The target is a DUF2958 family protein from Halanaerobium, and the sequence used here may be just one domain of it.

Target sequence: MKLLTKEIEKKLPAIEEAKNSENCIVQVKYFHPLSSWTWYVAGYTDDHFWGLVDGDFLETGLISLEELKSVKLLGLGVERDLHFEPKPMSEVRKEIQKTRR

The binder is an antibody Fv, with each of its chains, VH and VL, numbered sequentially.

Starting design: VH: EVQLVESGGGLVKPGGSLKLSCAASGFTSPYFIMSWVRQTPEKRLEWVAMIIEKVGETYYPDSVKGRFTISRDNAKNTLYLQMSSLRSEDTAMYYCARSSFEGYLEYWGQGTLVTVSS VL: DIQMTQSPASQSASLGESVTITCLASQTVDNQLAWYQQKPGKSPQLLIYAAHFLADGVPSRFSGSGSGTKFSFKISSLQAEDFVSYYCQQGFTVPYTFGGGTKLEIK

Backbone model:
Amino acid sequence: MKLLTKEIEKKLPAIEEAKNSENCIVQVKYFHPLSSWTWYVAGYTDDHFWGLVDGDFLETGLISLEELKSVKLLGLGVERDLHFEPKPMSEVRKEIQKTRR
Amino acid sequence: EVQLVESGGGLVKPGGSLKLSCAASGFTSPYFIMSWVRQTPEKRLEWVAMIIEKVGETYYPDSVKGRFTISRDNAKNTLYLQMSSLRSEDTAMYYCARSSFEGYLEYWGQGTLVTVSS
Amino acid sequence: DIQMTQSPASQSASLGESVTITCLASQTVDNQLAWYQQKPGKSPQLLIYAAHFLADGVPSRFSGSGSGTKFSFKISSLQAEDFVSYYCQQGFTVPYTFGGGTKLEIK
Repeated sequence: MKLLTKEIEKKLPAIEEAKNSENCIVQVKYFHPLSSWTWYVAGYTDDHFWGLVDGDFLETGLISLEELKSVKLLGLGVERDLHFEPKPMSEVRKEIQKTRR
Repeated sequence: EVQLVESGGGLVKPGGSLKLSCAASGFTSPYFIMSWVRQTPEKRLEWVAMIIEKVGETYYPDSVKGRFTISRDNAKNTLYLQMSSLRSEDTAMYYCARSSFEGYLEYWGQGTLVTVSS
Repeated sequence: DIQMTQSPASQSASLGESVTITCLASQTVDNQLAWYQQKPGKSPQLLIYAAHFLADGVPSRFSGSGSGTKFSFKISSLQAEDFVSYYCQQGFTVPYTFGGGTKLEIK
């Protein structure tokens, strides 16, 4: 599955713009079928995304596209949630907290 | 402060049983990939069990398959290794370890020693 | 099962030198190869994953390369704390398997 398309790249502001937004919009969600790790992407510059990472910790950070493409667990790679609808990062945080309770 | 703490090691006779525990803290994810890895007195590292909590799948090498069972209590955030029919070659330091999202062991506990001897 | 053959088993070197450790897989593991450091009395610590990515906080004097069946791990400009043990591990297929280890000793 292709993780970054031209359409997705056009939707994503630069990382600095996304980081400076009080309520940036998560445009893309990546996940792995066998892992709880989820990447909520709000910005893109060069080979890096920036967004909210729901992994070992729930935190914002840089996400290397090369690294994300290299992920393999039991032959399965990272996938893009084709049904994810863009929404503010604050709403994503609320949804994650609700499911962890 | 991520922490993995093993317990339950000790001296056991061949043919005996032992249950190891690994308490995990500092992680925010409700699902994870956990492994047990042992280090023999000869310093050889052997992966001996893995559980993928999201799908409930468990994996073992042939050397321990049928004798070891990995399990987890999600409510307690605790990983277990039930060992039975223990042999002298099972003598090792047993580590629990956590993979972030692949088969690489990013977080390790301090280990708990299991000695199988007459 | 994929057998990992790590060499050398032991290596002597001096401060400031460079060393290379190799792992040979009995069949392809693509790029799913990790390198660990283990200090005496401590658990292993991940240094390199996916053949060449440095784990967080790992100094740039450590590097990894290779794909398929042959992998190399290099330490440039050896520091005193680097004279410990190193292991490779394939993460391509279960059972995951480790190399036999390399003990790096100061000359």

The site on the target is made largely of loops. It includes the stretch from His32 to Trp37, the neighbouring Trp39, a loop carrying Asp56 and Phe57, the helical residues Glu66 and Glu67, and the run from Val71 to Leu74. All structures and binding outcomes here come from computation, and none has been measured. Each design is compared with the working design, the best one so far.

Q: Does VH Tyr31 to Asn do anything to predicted binding?

A: Not really, it is neutral. In CDR-H1, either residue rests against target Ser36 and hydrogen bonds to it through the binder's backbone. That bond needs no particular side chain, which may be why the ring is dispensable. The working design keeps Tyr31.

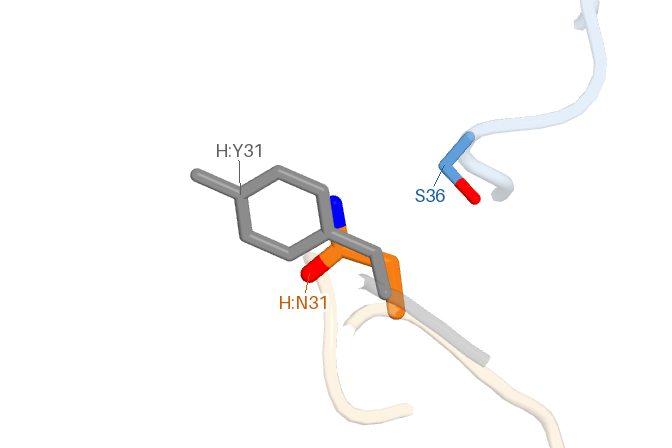
VH Tyr31 to Asn beside target Ser36, with the old side chain gray, the new one orange and target residues blue. Dashes in these pictures mark polar contacts in a single prediction; the discussion ignores those that don't recur across predictions.

Q: Is VL His52 to Lys expected to weaken or strengthen the binder's grip?

A: Neither, the predicted grip is essentially unchanged. This CDR-L2 histidine only grazes target Glu66, whereas lysine forms a salt bridge with it. Elsewhere, VH Ile33 leaves target Leu73 and VH Tyr107 loses its hydrogen bond to target Asp56, perhaps offsetting the gain. His52 stays.

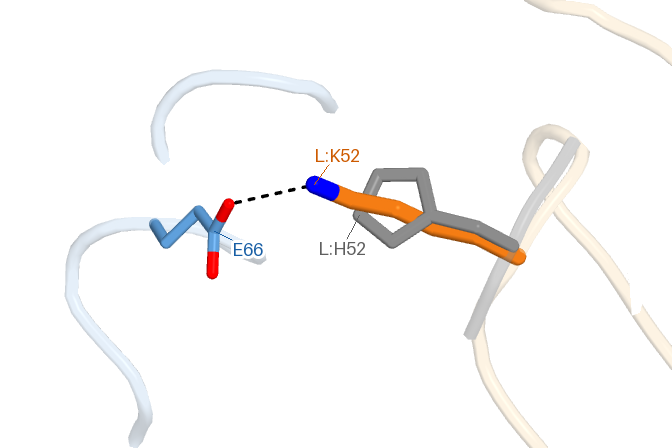
VL His52 to Lys, with target Glu66.

Q: True or false: VH Phe27 to Glu together with VH Arg98 to Pro would boost predicted affinity.

A: False; predicted affinity falls sharply, and no reliable bound arrangement emerges. In the working design, Phe27 lies against target Asp56 and Arg98 forms a salt bridge with it. Glutamate would bring like charge near that acid, while proline removes its positive partner and may distort the base of CDR-H3. Either could be responsible, and both are discarded.

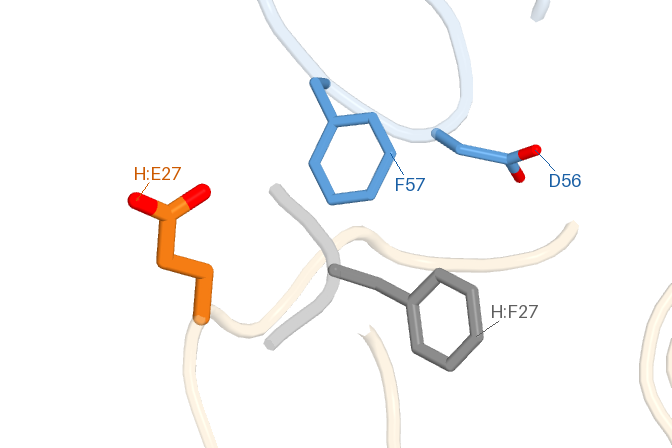
VH Phe27 to Glu, laid onto the earlier design's pose, with target Asp56 and Phe57.

Q: Do VH Gly56 to Asn and VH Ser100 to Arg, made together, affect modelled binding?

A: Yes, they strengthen it. Position 56 in CDR-H2 has no lasting target contact with either residue. In CDR-H3, arginine keeps the serine's backbone hydrogen bond and packing with target Trp37, and trades a hydrogen bond to target Asp56 for a salt bridge with target Glu67.

That charge pairing is the likelier source of the gain, though the substitutions are not separated. The gain comes despite the loss of contacts from VH Ile33 to target Leu73, VH Glu102 to the target Lys72 backbone, and VH Tyr107's hydrogen bond to target Asp56. Both substitutions enter the working design.

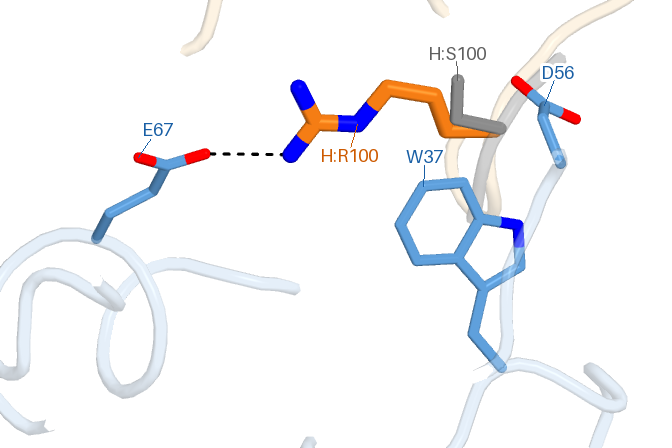
VH Ser100 to Arg, with target Trp37, Asp56 and Glu67.

Q: Would VL Phe53 to His weaken or strengthen the predicted grip?

A: It weakens it. The CDR-L2 phenylalanine lies across target Glu66 and Glu67, while histidine covers only Glu67. Glutamates have nonpolar stems, and the phenyl ring probably fits across them better. Phe53 is retained.

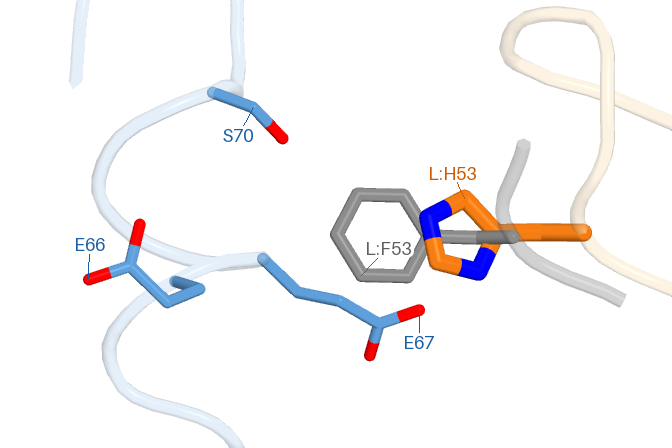
VL Phe53 to His, with target Glu66, Glu67 and Ser70.

Q: True or false: VL Leu54 to Arg would raise computed affinity.

A: False; computed affinity stays about level. Neither residue at this CDR-L2 position holds a contact with the target, so the added charge seems to find no partner. Leu54 remains.

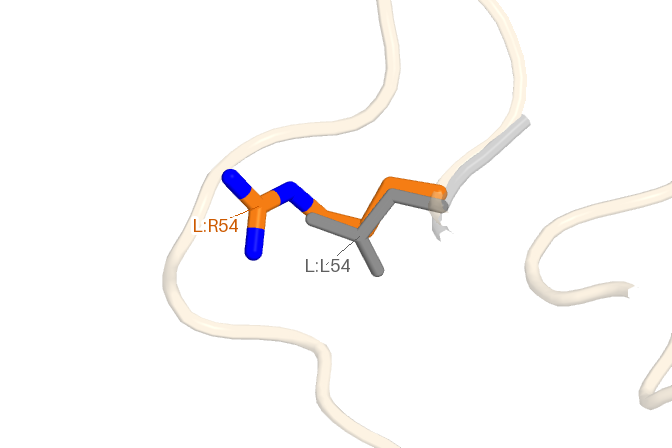
VL Leu54 to Arg, with no target residue close enough to be drawn.

Q: Does VH Glu102 to Gln make any difference to predicted binding?

A: Yes, it strengthens it. Both residues touch target Val71 from CDR-H3, and glutamine also hydrogen bonds to the target Lys72 backbone. VL His52 gains a hydrogen bond to target Glu66 as well. Since the shape hardly changes, the benefit may come from removing a negative charge beside nonpolar Val71. Gln102 is carried forward.

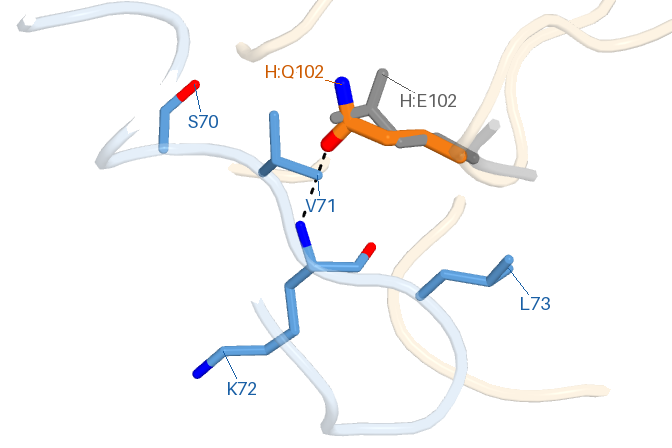
VH Glu102 to Gln, with target Ser70, Val71, Lys72 and Leu73.

Q: Do VH Tyr31 to Arg and VH Val55 to Arg together loosen or tighten the modelled grip?

A: They loosen it greatly. Arg31 settles against target Ser36, which the tyrosine now only brushes. In CDR-H2, Arg55 keeps the valine's contact with target Leu34 and adds a hydrogen bond to the target Pro33 backbone. These contacts do not explain the drop. Two bulky positive charges may be costly beside this uncharged stretch, but neither is tried alone. Both are set aside.

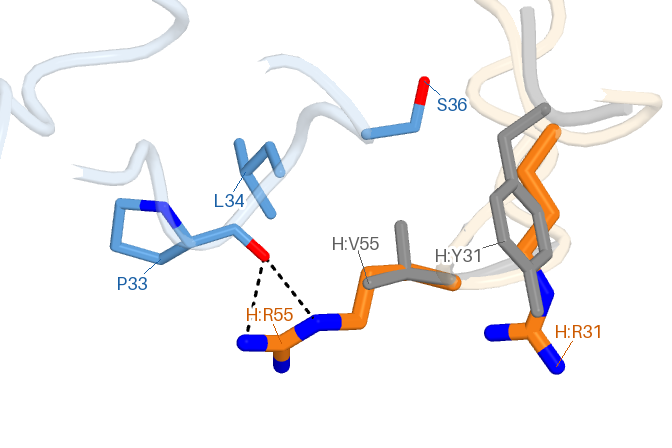
VH Val55 to Arg and VH Tyr31 to Arg, with target Pro33, Leu34 and Ser36.

Q: True or false: VH Arg100 to Thr combined with VH Phe101 to Tyr would improve predicted affinity.

A: False; predicted affinity goes down. Threonine gives up the arginine's contacts with target Trp37 and its salt bridge with target Glu67. Tyrosine preserves the phenylalanine's packing with target Trp37, Trp39 and Val71 and adds a hydrogen bond to Glu67. The losses at position 100 are the plausible cause, although a hydroxyl in these nonpolar surroundings could also carry a cost. The working design is unchanged.

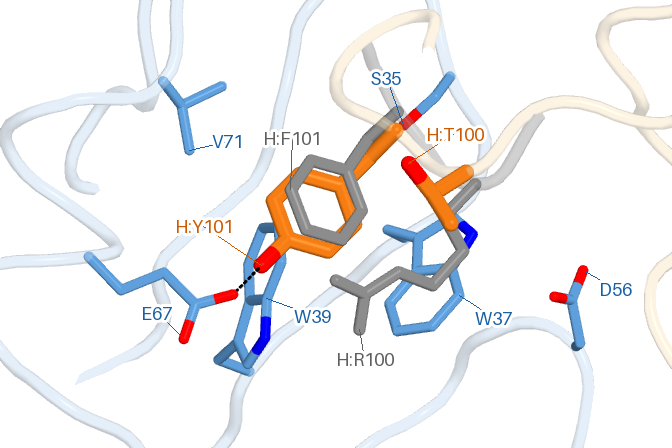
VH Phe101 to Tyr and VH Arg100 to Thr, with target Ser35, Trp37, Trp39, Asp56, Glu67 and Val71.

Q: Does VL Asp30 to Trp alter computed binding?

A: Yes, it weakens it. In the working design, this CDR-L1 aspartate forms a salt bridge with target Lys72. Tryptophan makes no stable contact in its place, so the lost charge pair is the likely explanation. Asp30 stays.

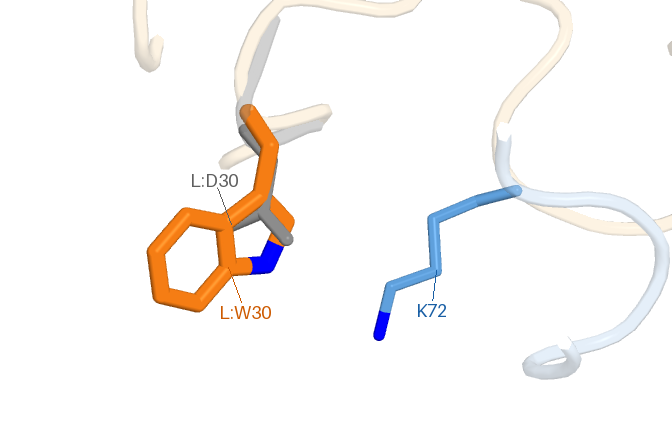
VL Asp30 to Trp, with target Lys72.

Q: Is the grip predicted to weaken or strengthen with VH Ile52 to Leu plus VL Phe53 to Leu?

A: It is predicted to weaken substantially. In CDR-H2, Ile52 sits against target Leu34, but leucine loses that contact and merely skims target Leu74. VL Leu53 keeps target Glu67 and loses Glu66, as histidine does. Both substitutions preserve nonpolar character, so shape appears to matter, though their shares of the loss are unknown. Neither is kept.

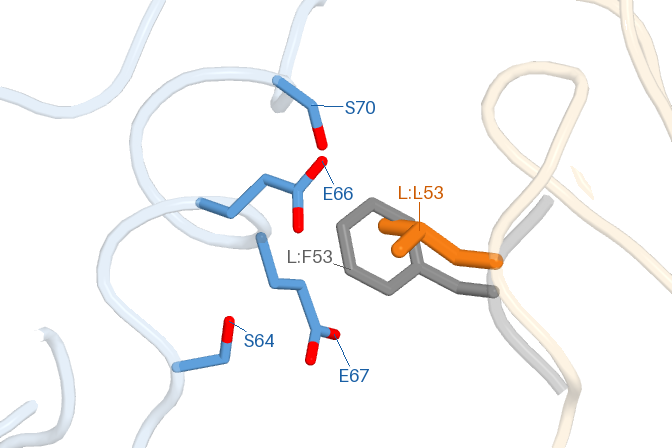
VL Phe53 to Leu, with target Ser64, Glu66, Glu67 and Ser70.

Q: True or false: VH Gln102 to Gly would boost modelled affinity.

A: True, modelled affinity goes up. Glycine gives up the glutamine's packing and hydrogen bond, and only lightly touches target Val71, Lys72 and Leu73. Other residues gain: VH Phe101 reaches target Val78, VH Ile33 meets target Ser35, and VH Tyr107 recovers its hydrogen bond to target Asp56.

Removing the side chain may give CDR-H3 the room or flexibility to settle better. Like glutamine, glycine also avoids the original negative charge. Gly102 joins the working design.

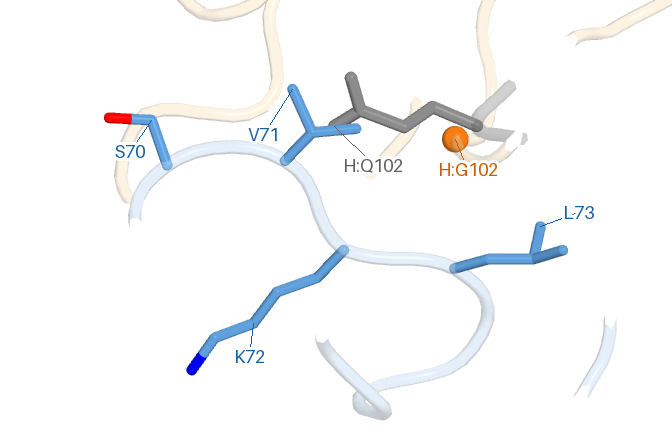
VH Gln102 to Gly, with target Ser70, Val71, Lys72 and Leu73.

Q: Do VH Arg100 to Ser and VL Tyr49 to Val together change predicted binding?

A: Yes, they weaken it severely. Serine still contacts target Ser35 and Trp37 and hydrogen bonds to target Asp56, but the salt bridge with target Glu67 is gone. Tyr49, a framework residue, hydrogen bonds to that same Glu67 and leans on it and on target Val71; valine does neither.

VL Asn31 and VL Phe53 also lose target Ser70, and VH Phe101 loses target Val78, while VH Ile33 regains target Leu73. Stripping both polar partners from Glu67 probably does much of the damage. Arg100 and Tyr49 are retained.

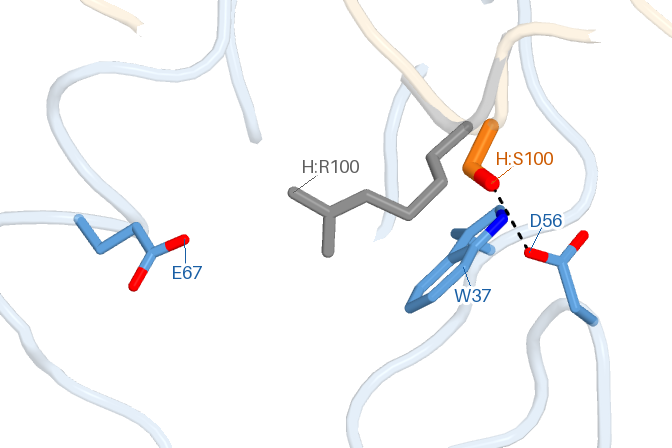
VH Arg100 to Ser, with target Trp37, Asp56 and Glu67.

Q: Would VH Ser29 to Asn leave the computed grip weaker or stronger?

A: Weaker. The CDR-H1 serine hydrogen bonds to target Ser36. Asparagine keeps that bond, adds others to the backbone of target Ser36 and Gly55, and presses against Gly55. However, VH Tyr107 loses hold of target Asp56 entirely, and VH Phe101 leaves target Val78. The larger side chain may win local bonds at the expense of the wider fit. Ser29 stays.

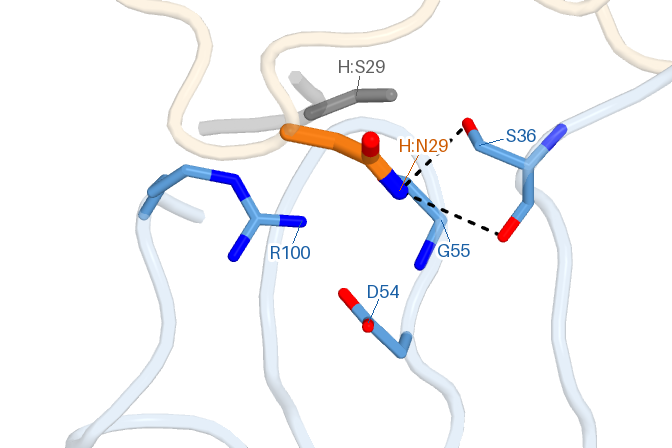
VH Ser29 to Asn, with target Ser36, Asp54, Gly55 and Arg100.

Q: True or false: VL Val94 to Leu would increase predicted affinity.

A: False; predicted affinity stays much the same. Either residue supplies a nonpolar CDR-L3 contact with target Leu74, so the extra carbon seems to add little. VH Phe101 loses target Val78 here too, without evident cost. Val94 remains.

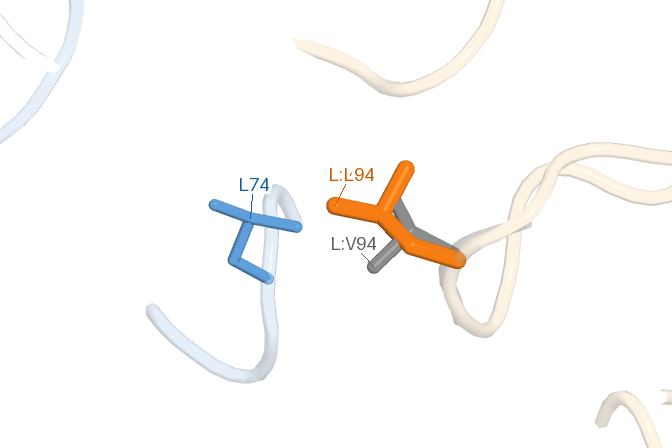
VL Val94 to Leu, with target Leu74.

Q: Does VL Phe53 to Tyr have any effect on modelled binding?

A: Yes, it weakens it. Phenylalanine now spans target Glu66, Glu67 and Ser70. Tyrosine hydrogen bonds to the Glu67 backbone but lies against only that residue. VL His52 loses its bond to target Glu66, VL Val94 leaves target Leu74, and VH Phe101 leaves target Val78. Every replacement tried at VL position 53 loses contact with Glu66, suggesting that the plain phenyl ring fits best. Phe53 is kept.

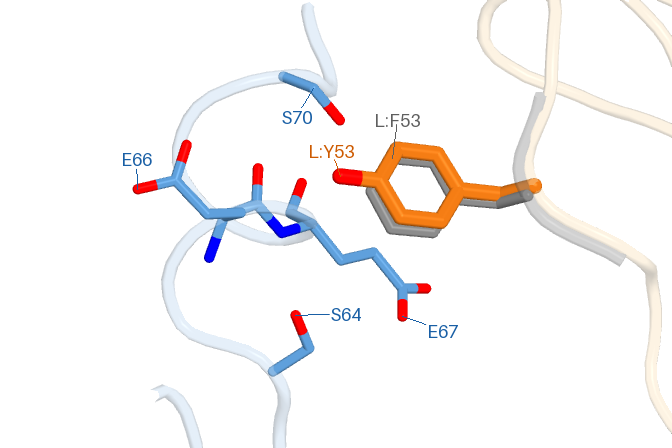
VL Phe53 to Tyr, with target Ser64, Glu66, Glu67 and Ser70.

Q: Is VH Thr28 to Glu expected to weaken or strengthen the grip?

A: Neither, the predicted grip hardly moves. Both CDR-H1 residues touch target Phe57 and use their backbone to bond with target Asp56 and target Arg100. Glutamate turns a hydrogen bond with that arginine into a salt bridge, and swaps a side-chain bond to the Asp56 backbone for one to the target Leu58 backbone. Meanwhile, VH Phe101 loses target Val78 and VL Phe53 loses target Ser70. The exchanges appear to balance, and Thr28 stays.

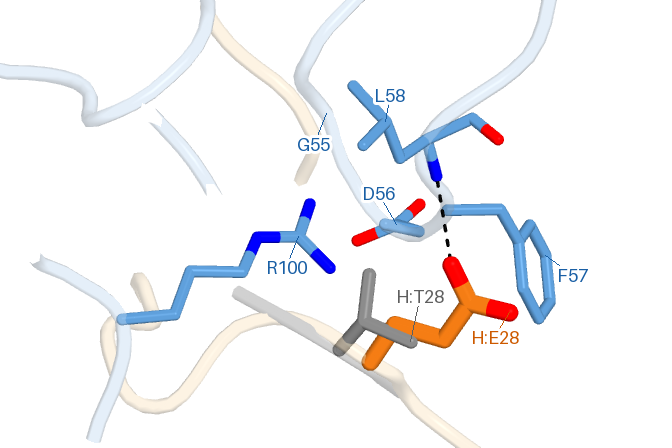
VH Thr28 to Glu, with target Gly55, Asp56, Phe57, Leu58 and Arg100.

The best design overall carries VH Gly56 to Asn, VH Ser100 to Arg and VH Glu102 to Gly, with VL unchanged. It is predicted to bind far better than the starting design, and its interface is modelled with confidence.

Final design: VH: EVQLVESGGGLVKPGGSLKLSCAASGFTSPYFIMSWVRQTPEKRLEWVAMIIEKVNETYYPDSVKGRFTISRDNAKNTLYLQMSSLRSEDTAMYYCARSRFGGYLEYWGQGTLVTVSS VL: DIQMTQSPASQSASLGESVTITCLASQTVDNQLAWYQQKPGKSPQLLIYAAHFLADGVPSRFSGSGSGTKFSFKISSLQAEDFVSYYCQQGFTVPYTFGGGTKLEIK

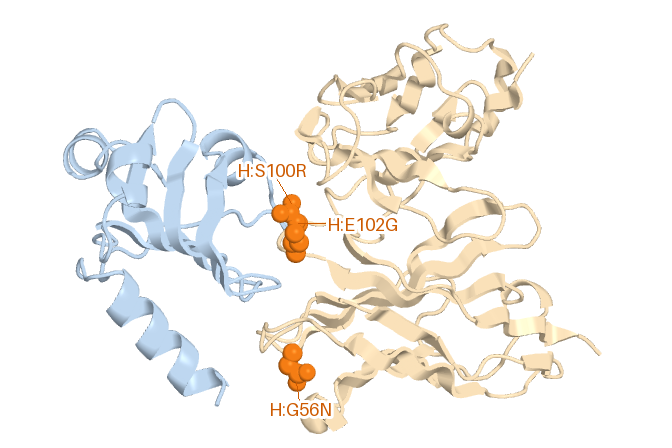
The whole final complex, with the target pale blue, the binder pale orange and side chains that differ from the start as orange spheres.

For this target, the predictions favor a binder that serves both acidic patches. Target Asp56 takes a positive charge at VH Arg98, flanked by the rings of VH Phe27 and VH Tyr107. Target Glu67 takes a positive charge at VH Arg100 and a hydrogen bond from VL Tyr49, with VL Phe53 lying across it and Glu66. An acid at VL position 30, near target Lys72, is preferred to tryptophan.

The modelled nonpolar core is VH Phe101 against target Trp37, Trp39 and Val71, with VH Ile52 and VH Val55 on target Leu34. Small residues are favored nearby: glycine at VH position 102 and serine at VH position 29. VH positions 28 and 31 and VL positions 52, 54 and 94 each tolerate an alternative without predicted gain.

The predictions argue against stripping partners from target Asp56 or Glu67, replacing VL Phe53, keeping an acid at VH position 102, or placing arginines at both VH positions 31 and 55. They favor an added hydrogen bond or salt bridge only when the wider interface fits better with it.